# Refining a minibinder against a Colletotrichum Ecp2 domain protein

The target was an Ecp2 effector domain-containing protein from Colletotrichum, possibly one domain of a longer chain. The binder was a helical protein of 72 residues.

Target sequence: MKFSNTLQAFTLAIAGLAQALPDGWYEGTTLSNGTVEAKPLGASDSKLFTIVPSPDWENSVSERLGRRSTSCWGSALDRAGTDAAVSAWKNKVGPTGAYALRSGSNPKAIWFIRRGAKVYYCINAPNSSGSLDLIDINHALKQMDTACPRYTAGNFRWDGSVEIFGKAAENVPICRG

Starting binder: DLLRDLRRLLELIAGGAPSPEIPELARRVFGAERAEVVVEAADAHRVRTQRAYRQEAYAQGIDPDEYRRRQQ

A model of the two together, with the target as the first chain:
Amino acid sequence: MKFSNTLQAFTLAIAGLAQALPDGWYEGTTLSNGTVEAKPLGASDSKLFTIVPSPDWENSVSERLGRRSTSCWGSALDRAGTDAAVSAWKNKVGPTGAYALRSGSNPKAIWFIRRGAKVYYCINAPNSSGSLDLIDINHALKQMDTACPRYTAGNFRWDGSVEIFGKAAENVPICRG
Amino acid sequence: DLLRDLRRLLELIAGGAPSPEIPELARRVFGAERAEVVVEAADAHRVRTQRAYRQEAYAQGIDPDEYRRRQQ
Repeated sequence: MKFSNTLQAFTLAIAGLAQALPDGWYEGTTLSNGTVEAKPLGASDSKLFTIVPSPDWENSVSERLGRRSTSCWGSALDRAGTDAAVSAWKNKVGPTGAYALRSGSNPKAIWFIRRGAKVYYCINAPNSSGSLDLIDINHALKQMDTACPRYTAGNFRWDGSVEIFGKAAENVPICRG
Repeated sequence: DLLRDLRRLLELIAGGAPSPEIPELARRVFGAERAEVVVEAADAHRVRTQRAYRQEAYAQGIDPDEYRRRQQ
């Protein structure tokens, strides 16, 4: 009986579903071809993985305009996951503190994943710095909620700055420069 | 000349956005050994300037982008 072959194929399908990213904090850099190299925050480079652009997300046309503060990407996000990831960010910066971030040779982002929803802070240029506090987070979220449908992917960019705060599905490249 | 390069460098820094010209100008004006420190200092100044505009705008209940435009 060849049930073992059927069982192995079923196991591979389950393993494919297990490719969803675990909840938690991540860091990543965006290469010139749009691919994001990412790992759990603070992990060794042996934990690096990639997030590769797909044709569907190429419809992030509003990022190409360059003048707008808010871009809407349209993808629906898990609501509880989004709220939890926002809360994680607010806890990370604290009520009176700030989160500092500096990019290297490539744009750099830090993000939190919950239930497939990613909330991120991006330094969208090489060799640059930024600082994110609670008022910044609240402002960026208000701008996105005003311009875009609630609980959909999108981001806010401060004019004249390289800083972006945004929401995306876990498998979507961000911080593209 | 060196004065022109320095003025261009300061102009780019005041503009607030990164530019590939900034590291090159820093190297020409201050030398290769000091360029990284100058670039980091310029970036820190840009960040502080951006923080100042945002904090002032938030305190006034004004959109930071609108506040920044009015100050120019």

The site on the target included a helix bearing I135, D136 and H139, the stretch from S128 to D133, and a loop from W158 to V162, flanked by R157 and E163. R102 and S69 also lay within reach. The binder faced this surface mainly with helices 3 and 4.

All structures and binding outcomes here were computed rather than measured. Each step edited the current lead, the best design up to that point, and was compared with it.

## Step 1: P18E + Y58L

Our model estimated that P18E + Y58L greatly diminished binding. In the starting design, the binder's loop residue P18 rested against target V162. Y58, on helix 3, lay against target I135, D136 and H139 and hydrogen bonded to D136 and W158.

The variant could not be placed reliably on the target. Glutamate brings charge toward a nonpolar valine, and leucine lacks both the ring and the hydroxyl of tyrosine, so either edit could have been responsible. The starting design remained the lead.

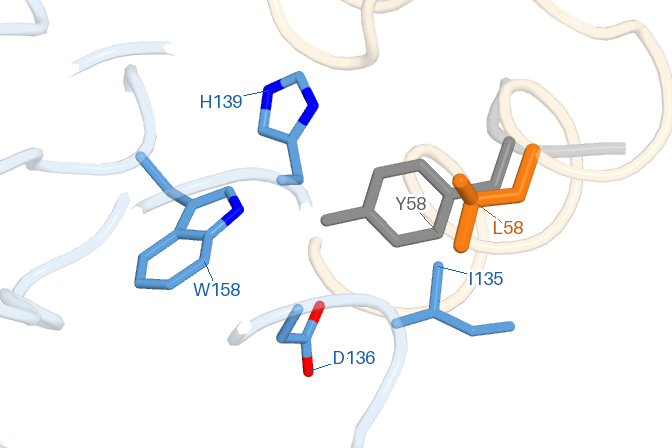
Y58L overlaid on the earlier pose beside target I135, D136, H139 and W158, with the old side chain gray, the new one orange and target residues blue. Dashes in these pictures mark polar contacts in a single prediction; the text follows the consensus of the predictions, so the two can differ.

## Step 2: G16Q + Y58T

For G16Q + Y58T, the predicted verdict on binding was strongly unfavorable. The binder's G16, in a loop, had only grazed target G160, whereas Y58 was closely engaged.

No dependable pose emerged. Threonine keeps a hydroxyl, but probably holds it too near the backbone to reach the tyrosine's partners. Replacing glycine might also have strained the loop, and the pair could not separate these effects. Both edits were dropped.

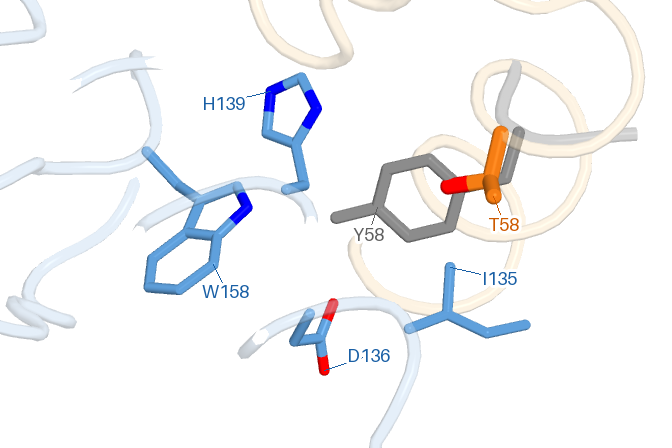
Y58T overlaid on the earlier pose, with target I135, D136, H139 and W158.

## Step 3: R51H

Carrying R51H, the design was expected to bind more weakly than the current lead. From helix 3, the binder's R51 had formed salt bridges with target D133 and D136 and a hydrogen bond to the backbone of S131.

The variant's position on the target was uncertain. Histidine is shorter than arginine and mostly uncharged at neutral pH, so it probably served this acidic patch poorly. R51 was kept.

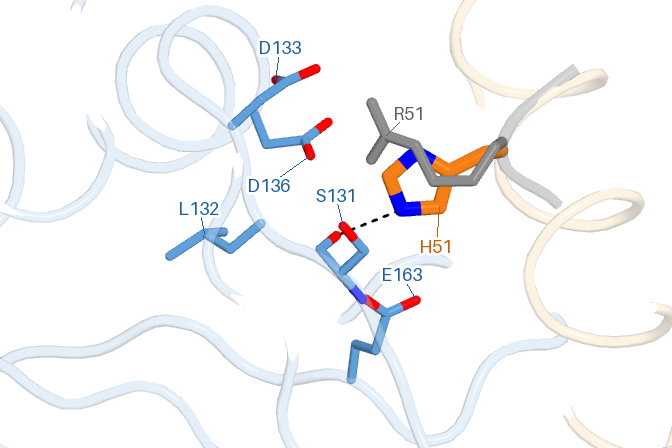
R51H with target S131, L132, D133, D136 and E163.

## Step 4: R54Q + R68K

The model estimated that R54Q + R68K sharply reduced binding. The binder's R54, on helix 3, had formed salt bridges with target D136 and E163 while lying against W158. R68, on helix 4, had paired with target D159.

The model found no convincing arrangement for the complex. Lysine preserves a positive charge and glutamine does not, which made R54Q the likelier culprit, although neither edit was tested alone. The lead was unchanged.

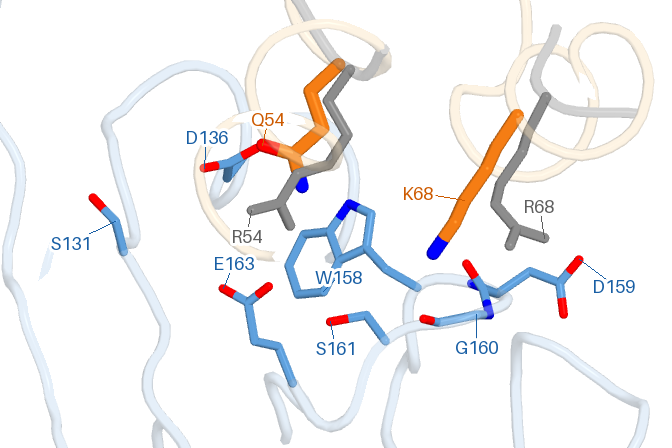
R54Q + R68K overlaid on the earlier pose, with target S131, D136, W158 to S161 and E163.

## Step 5: Y58F + D65K

Looking at Y58F + D65K, the computed verdict was heavily unfavorable. On helix 4, the binder's D65 had hydrogen bonded to target S69 and the backbone of D159, and also rested against D159.

Again the pose was unresolved. Phenylalanine retains the ring of Y58 but removes its hydroxyl, while lysine replaces a short hydrogen bond acceptor with a long donor. Either loss was plausible, so this step did not establish that the hydroxyl was essential. Neither edit was retained.

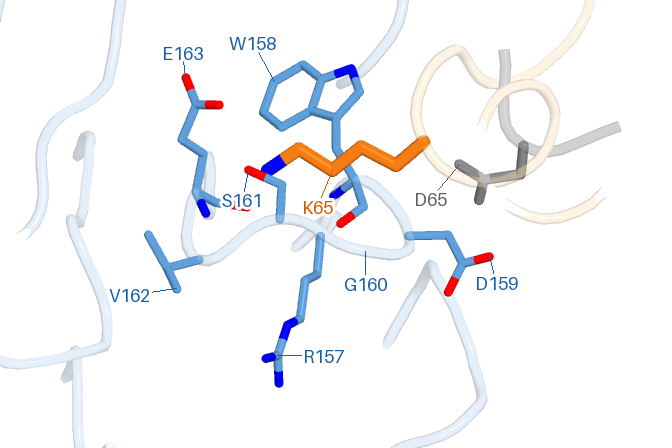
D65K overlaid on the earlier pose, with target residues R157 to E163.

## Step 6: R51T + R54Y

With R51T + R54Y, the design was predicted to be a far weaker binder than the current lead. These binder arginines sat about a turn apart on helix 3 and together engaged target D133, D136 and E163.

The variant had no trustworthy pose. Threonine and tyrosine can form hydrogen bonds, but neither offers a positive charge, so the acidic patch was presumably left without suitable partners. Both arginines stayed.

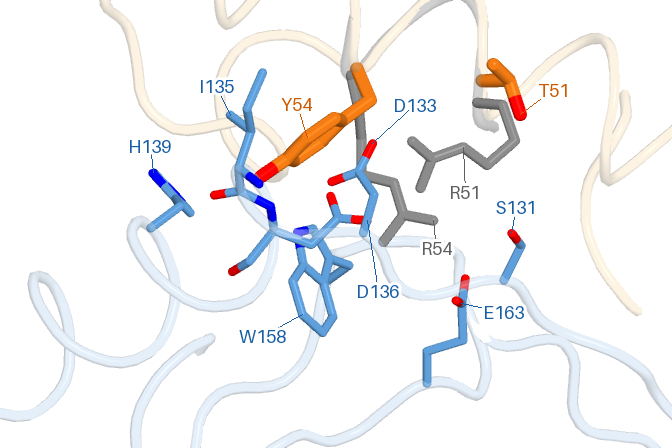
R51T + R54Y overlaid on the earlier pose, with target S131, D133, I135, D136, H139, W158 and E163.

## Step 7: A17M

Our model estimated that A17M left binding about the same. The binder's loop residue A17 had just brushed target G160, and the longer methionine settled against it.

A flexible side chain touching a glycine may bury too little surface to repay its lost freedom. The added contact brought no clear benefit, and the edit was not adopted.

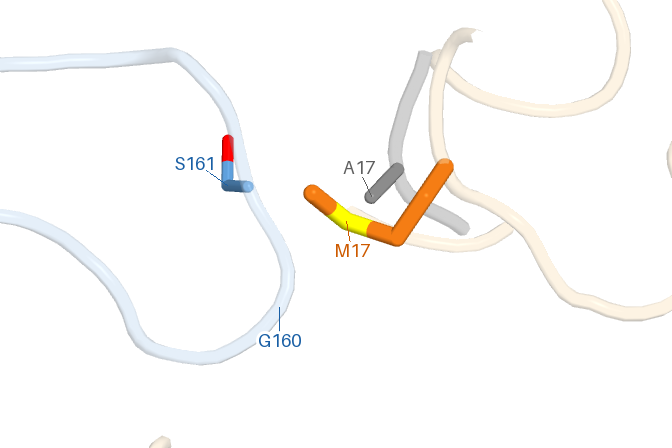
A17M with target G160 and S161.

## Step 8: R51L

For R51L, the modelled effect on binding was strongly unfavorable, and the complex could not be positioned with confidence. Leucine suits a helix, but cannot reproduce the arginine's bonds to target S131, D133 and D136.

Histidine and leucine had now each lowered predicted binding as single edits, suggesting that binder position 51 needed a long, positively charged side chain. The starting design was still the lead.

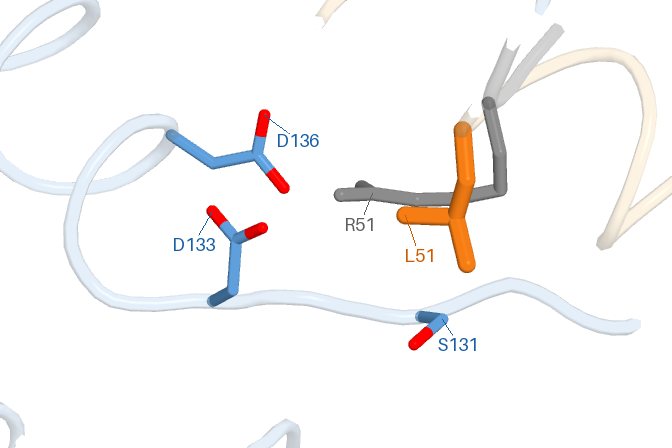
R51L with target S131, D133 and D136.

## Step 9: R4A + D65N

Carrying R4A + D65N, the design was expected to bind far more strongly than the current lead. Binder position 4, on helix 1, had no stable contact with the target before or after. N65 kept the aspartate's contacts with target S69 and D159 and added a hydrogen bond to the backbone of R157. Nearby, the binder's P64 now rested on target W158, and its R68 on D159.

Asparagine is about the size of aspartate, but can donate hydrogen bonds and carries no charge to repel D159. This made D65N the more natural explanation, though a contribution from R4A could not be excluded. The variant became the lead, with both edits.

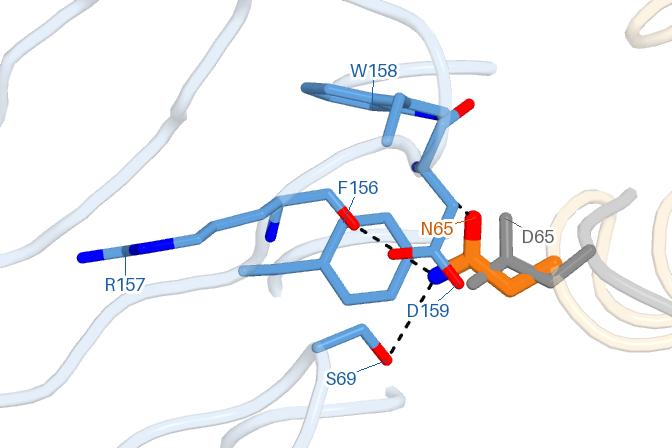
D65N with target S69, F156, R157, W158 and D159.

## Step 10: R54M + P64N

The model estimated that R54M + P64N severely weakened binding. In the current lead, the binder's R54 hydrogen bonded to target S161 in addition to its earlier contacts. P64, at the start of helix 4, sat against target H139 and W158.

No reliable pose was obtained. Methionine approximates the length of arginine without its charge, and asparagine lacks the rigid, nonpolar ring of proline. Either could have disrupted the fit around W158, and both were discarded.

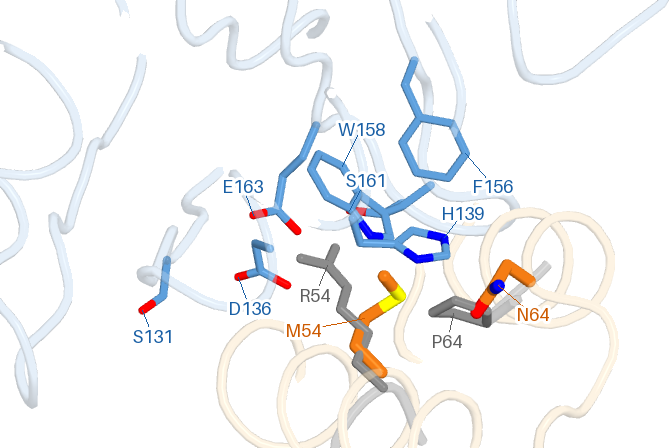
R54M + P64N overlaid on the earlier pose, with target S131, D136, H139, F156, W158, S161 and E163.

## Step 11: P18Y + Y53R

Looking at P18Y + Y53R, the predicted verdict was strongly favorable. The binder's Y18 kept the contact with target V162, extended to A125 and formed a backbone-to-backbone hydrogen bond with G160. On helix 3, Y53 had hydrogen bonded to the backbone of target D159, whereas R53 found no lasting partner. The binder's Q50 gained a hydrogen bond to target S161.

Tyrosine covers more surface than proline and has a backbone NH, which proline lacks. These features probably helped, although R53 might also have contributed by adding positive charge near an acidic site. Both edits passed into the new lead.

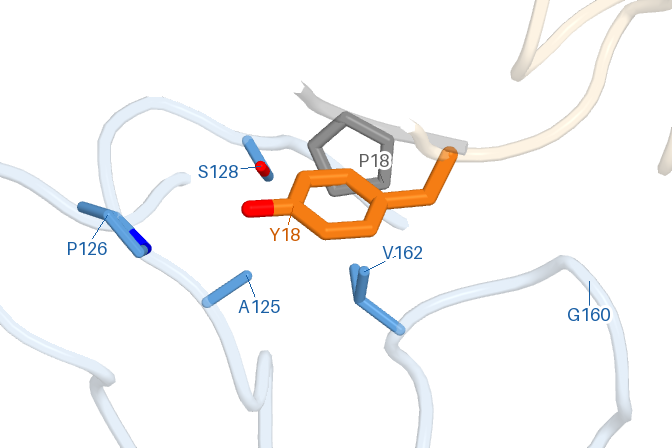
P18Y with target A125, P126, S128, G160 and V162.

## Step 12: R46S + D63F

With R46S + D63F, the design was predicted to bind much more weakly than the current lead. On helix 3, the binder's R46 had hydrogen bonded to the backbone of target S129, and serine lost that contact. In the loop before helix 4, F63 still touched target H139 but could not keep the hydrogen bond made by D63.

Although the binder's A17 settled onto G160, its Q50 lost the bond to S161, P64 left H139, and N65 lost the bond to R157. The spread of these losses suggested a shift in how the binder sat, which could not be assigned to either edit. The lead stood.

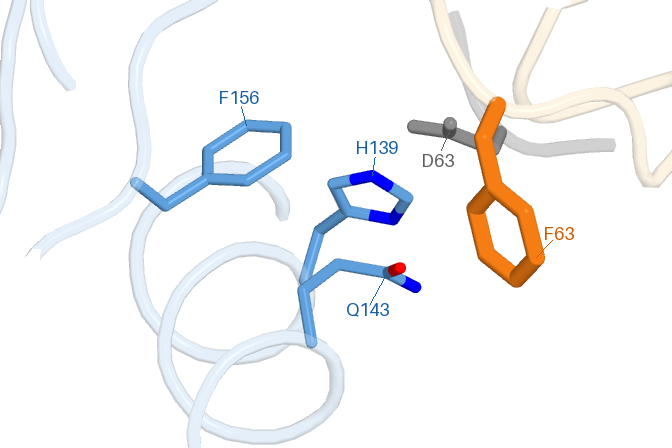
D63F with target H139, Q143 and F156.

## Step 13: Y58L

Our model estimated that Y58L greatly diminished binding, leaving no well-defined pose. This time the edit stood alone, so it was sufficient to cause the loss, at least in this lead.

Leucine is hydrophobic, but probably could neither span target I135, D136 and H139 as the ring had nor replace the hydrogen bonds to D136 and W158. Y58 was retained.

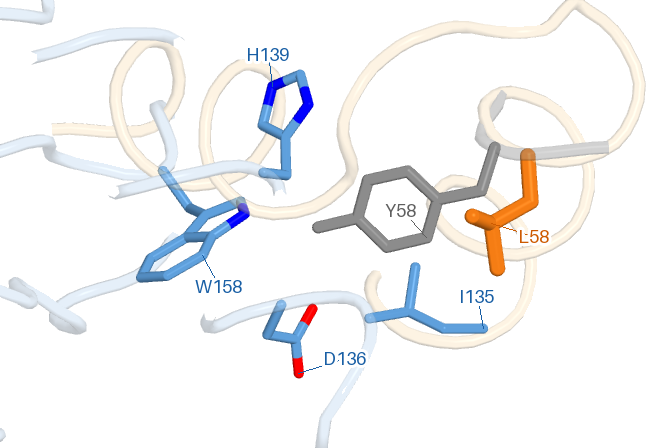
Y58L overlaid on the earlier pose, with target I135, D136, H139 and W158.

## Step 14: R68M

For R68M, the computed verdict was neutral. In the current lead, the binder's R68 lay against target D159 without its original salt bridge, and methionine made the same kind of contact.

Elsewhere, the binder's Q50 lost its hydrogen bonds to G160 and S161, while R51 gained one to S131, R54 gained one to S161, and A17 met G160. These changes may have balanced out. The charge at position 68 appeared dispensable here, but the edit was not carried forward.

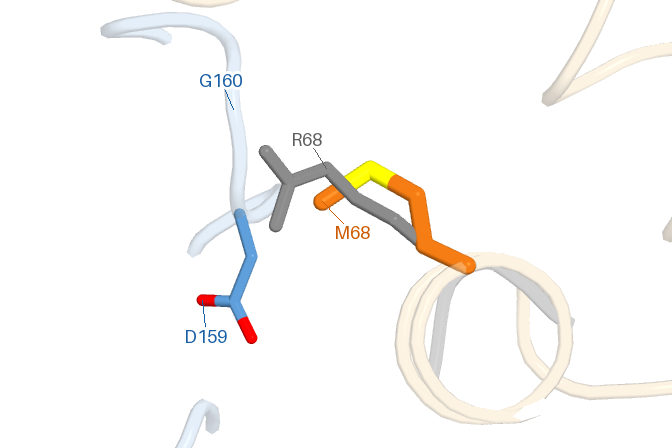
R68M with target D159 and G160.

## Step 15: G16D

Carrying G16D, the design was expected to be a stronger binder than the current lead. Neither glycine nor aspartate at this binder loop position held a steady contact with the target. The only gain was a salt bridge from the binder's R69, on helix 4, to target D159.

The effect may have been indirect, since local contacts did not explain it. The variant became the lead.

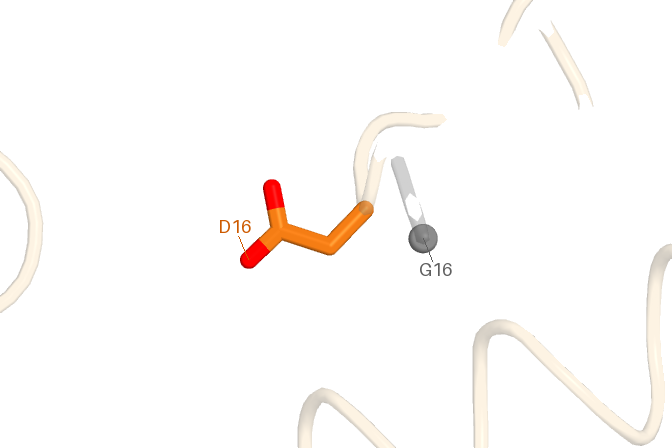
G16D, with no target residue near enough to be drawn.

## The final design

The best design overall carried R4A, G16D, P18Y, Y53R and D65N. It had a confidently modelled interface and was predicted to bind far better than the starting design.

Final binder: DLLADLRRLLELIAGDAYSPEIPELARRVFGAERAEVVVEAADAHRVRTQRARRQEAYAQGIDPNEYRRRQQ

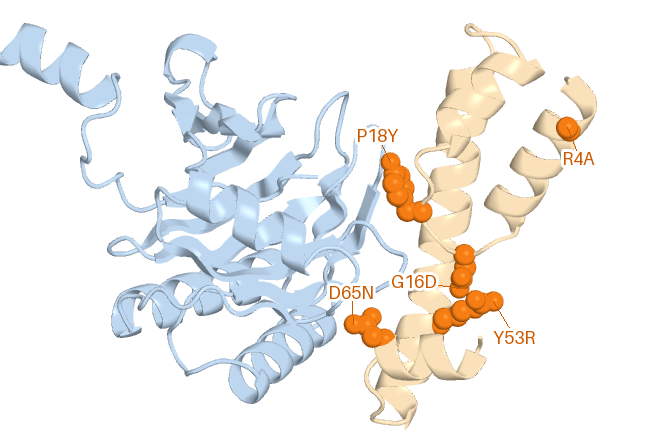
The final complex, with the target pale blue, the binder pale orange and side chains that differ from the start shown as orange spheres.

## What the target wants from a binder

The predictions favored a core on binder helix 3, with long, positive side chains at positions 51 and 54 facing target D133, D136 and E163, and tyrosine at 58 combining packing with hydrogen bonds. Single edits supported R51 and Y58 directly, while the case for R54 rested on paired edits. The binder's D43, salt bridged to target R102, persisted but was never varied.

Around the target loop from R157 to V162, the favored designs had a small, neutral amide at binder position 65 and an aromatic residue with a free backbone NH at 18, although each arrived with a companion edit. Aspartate at 16 was preferred to glycine for unclear reasons, and positions 17 and 68 tolerated methionine without predicted gain.

The predictions argued against removing positive charge opposite the acidic patch or replacing Y58 with a smaller aliphatic residue. More tentatively, they favored keeping the binder's R46, which bonded to target S129, and its D63 and P64, which lay against target H139.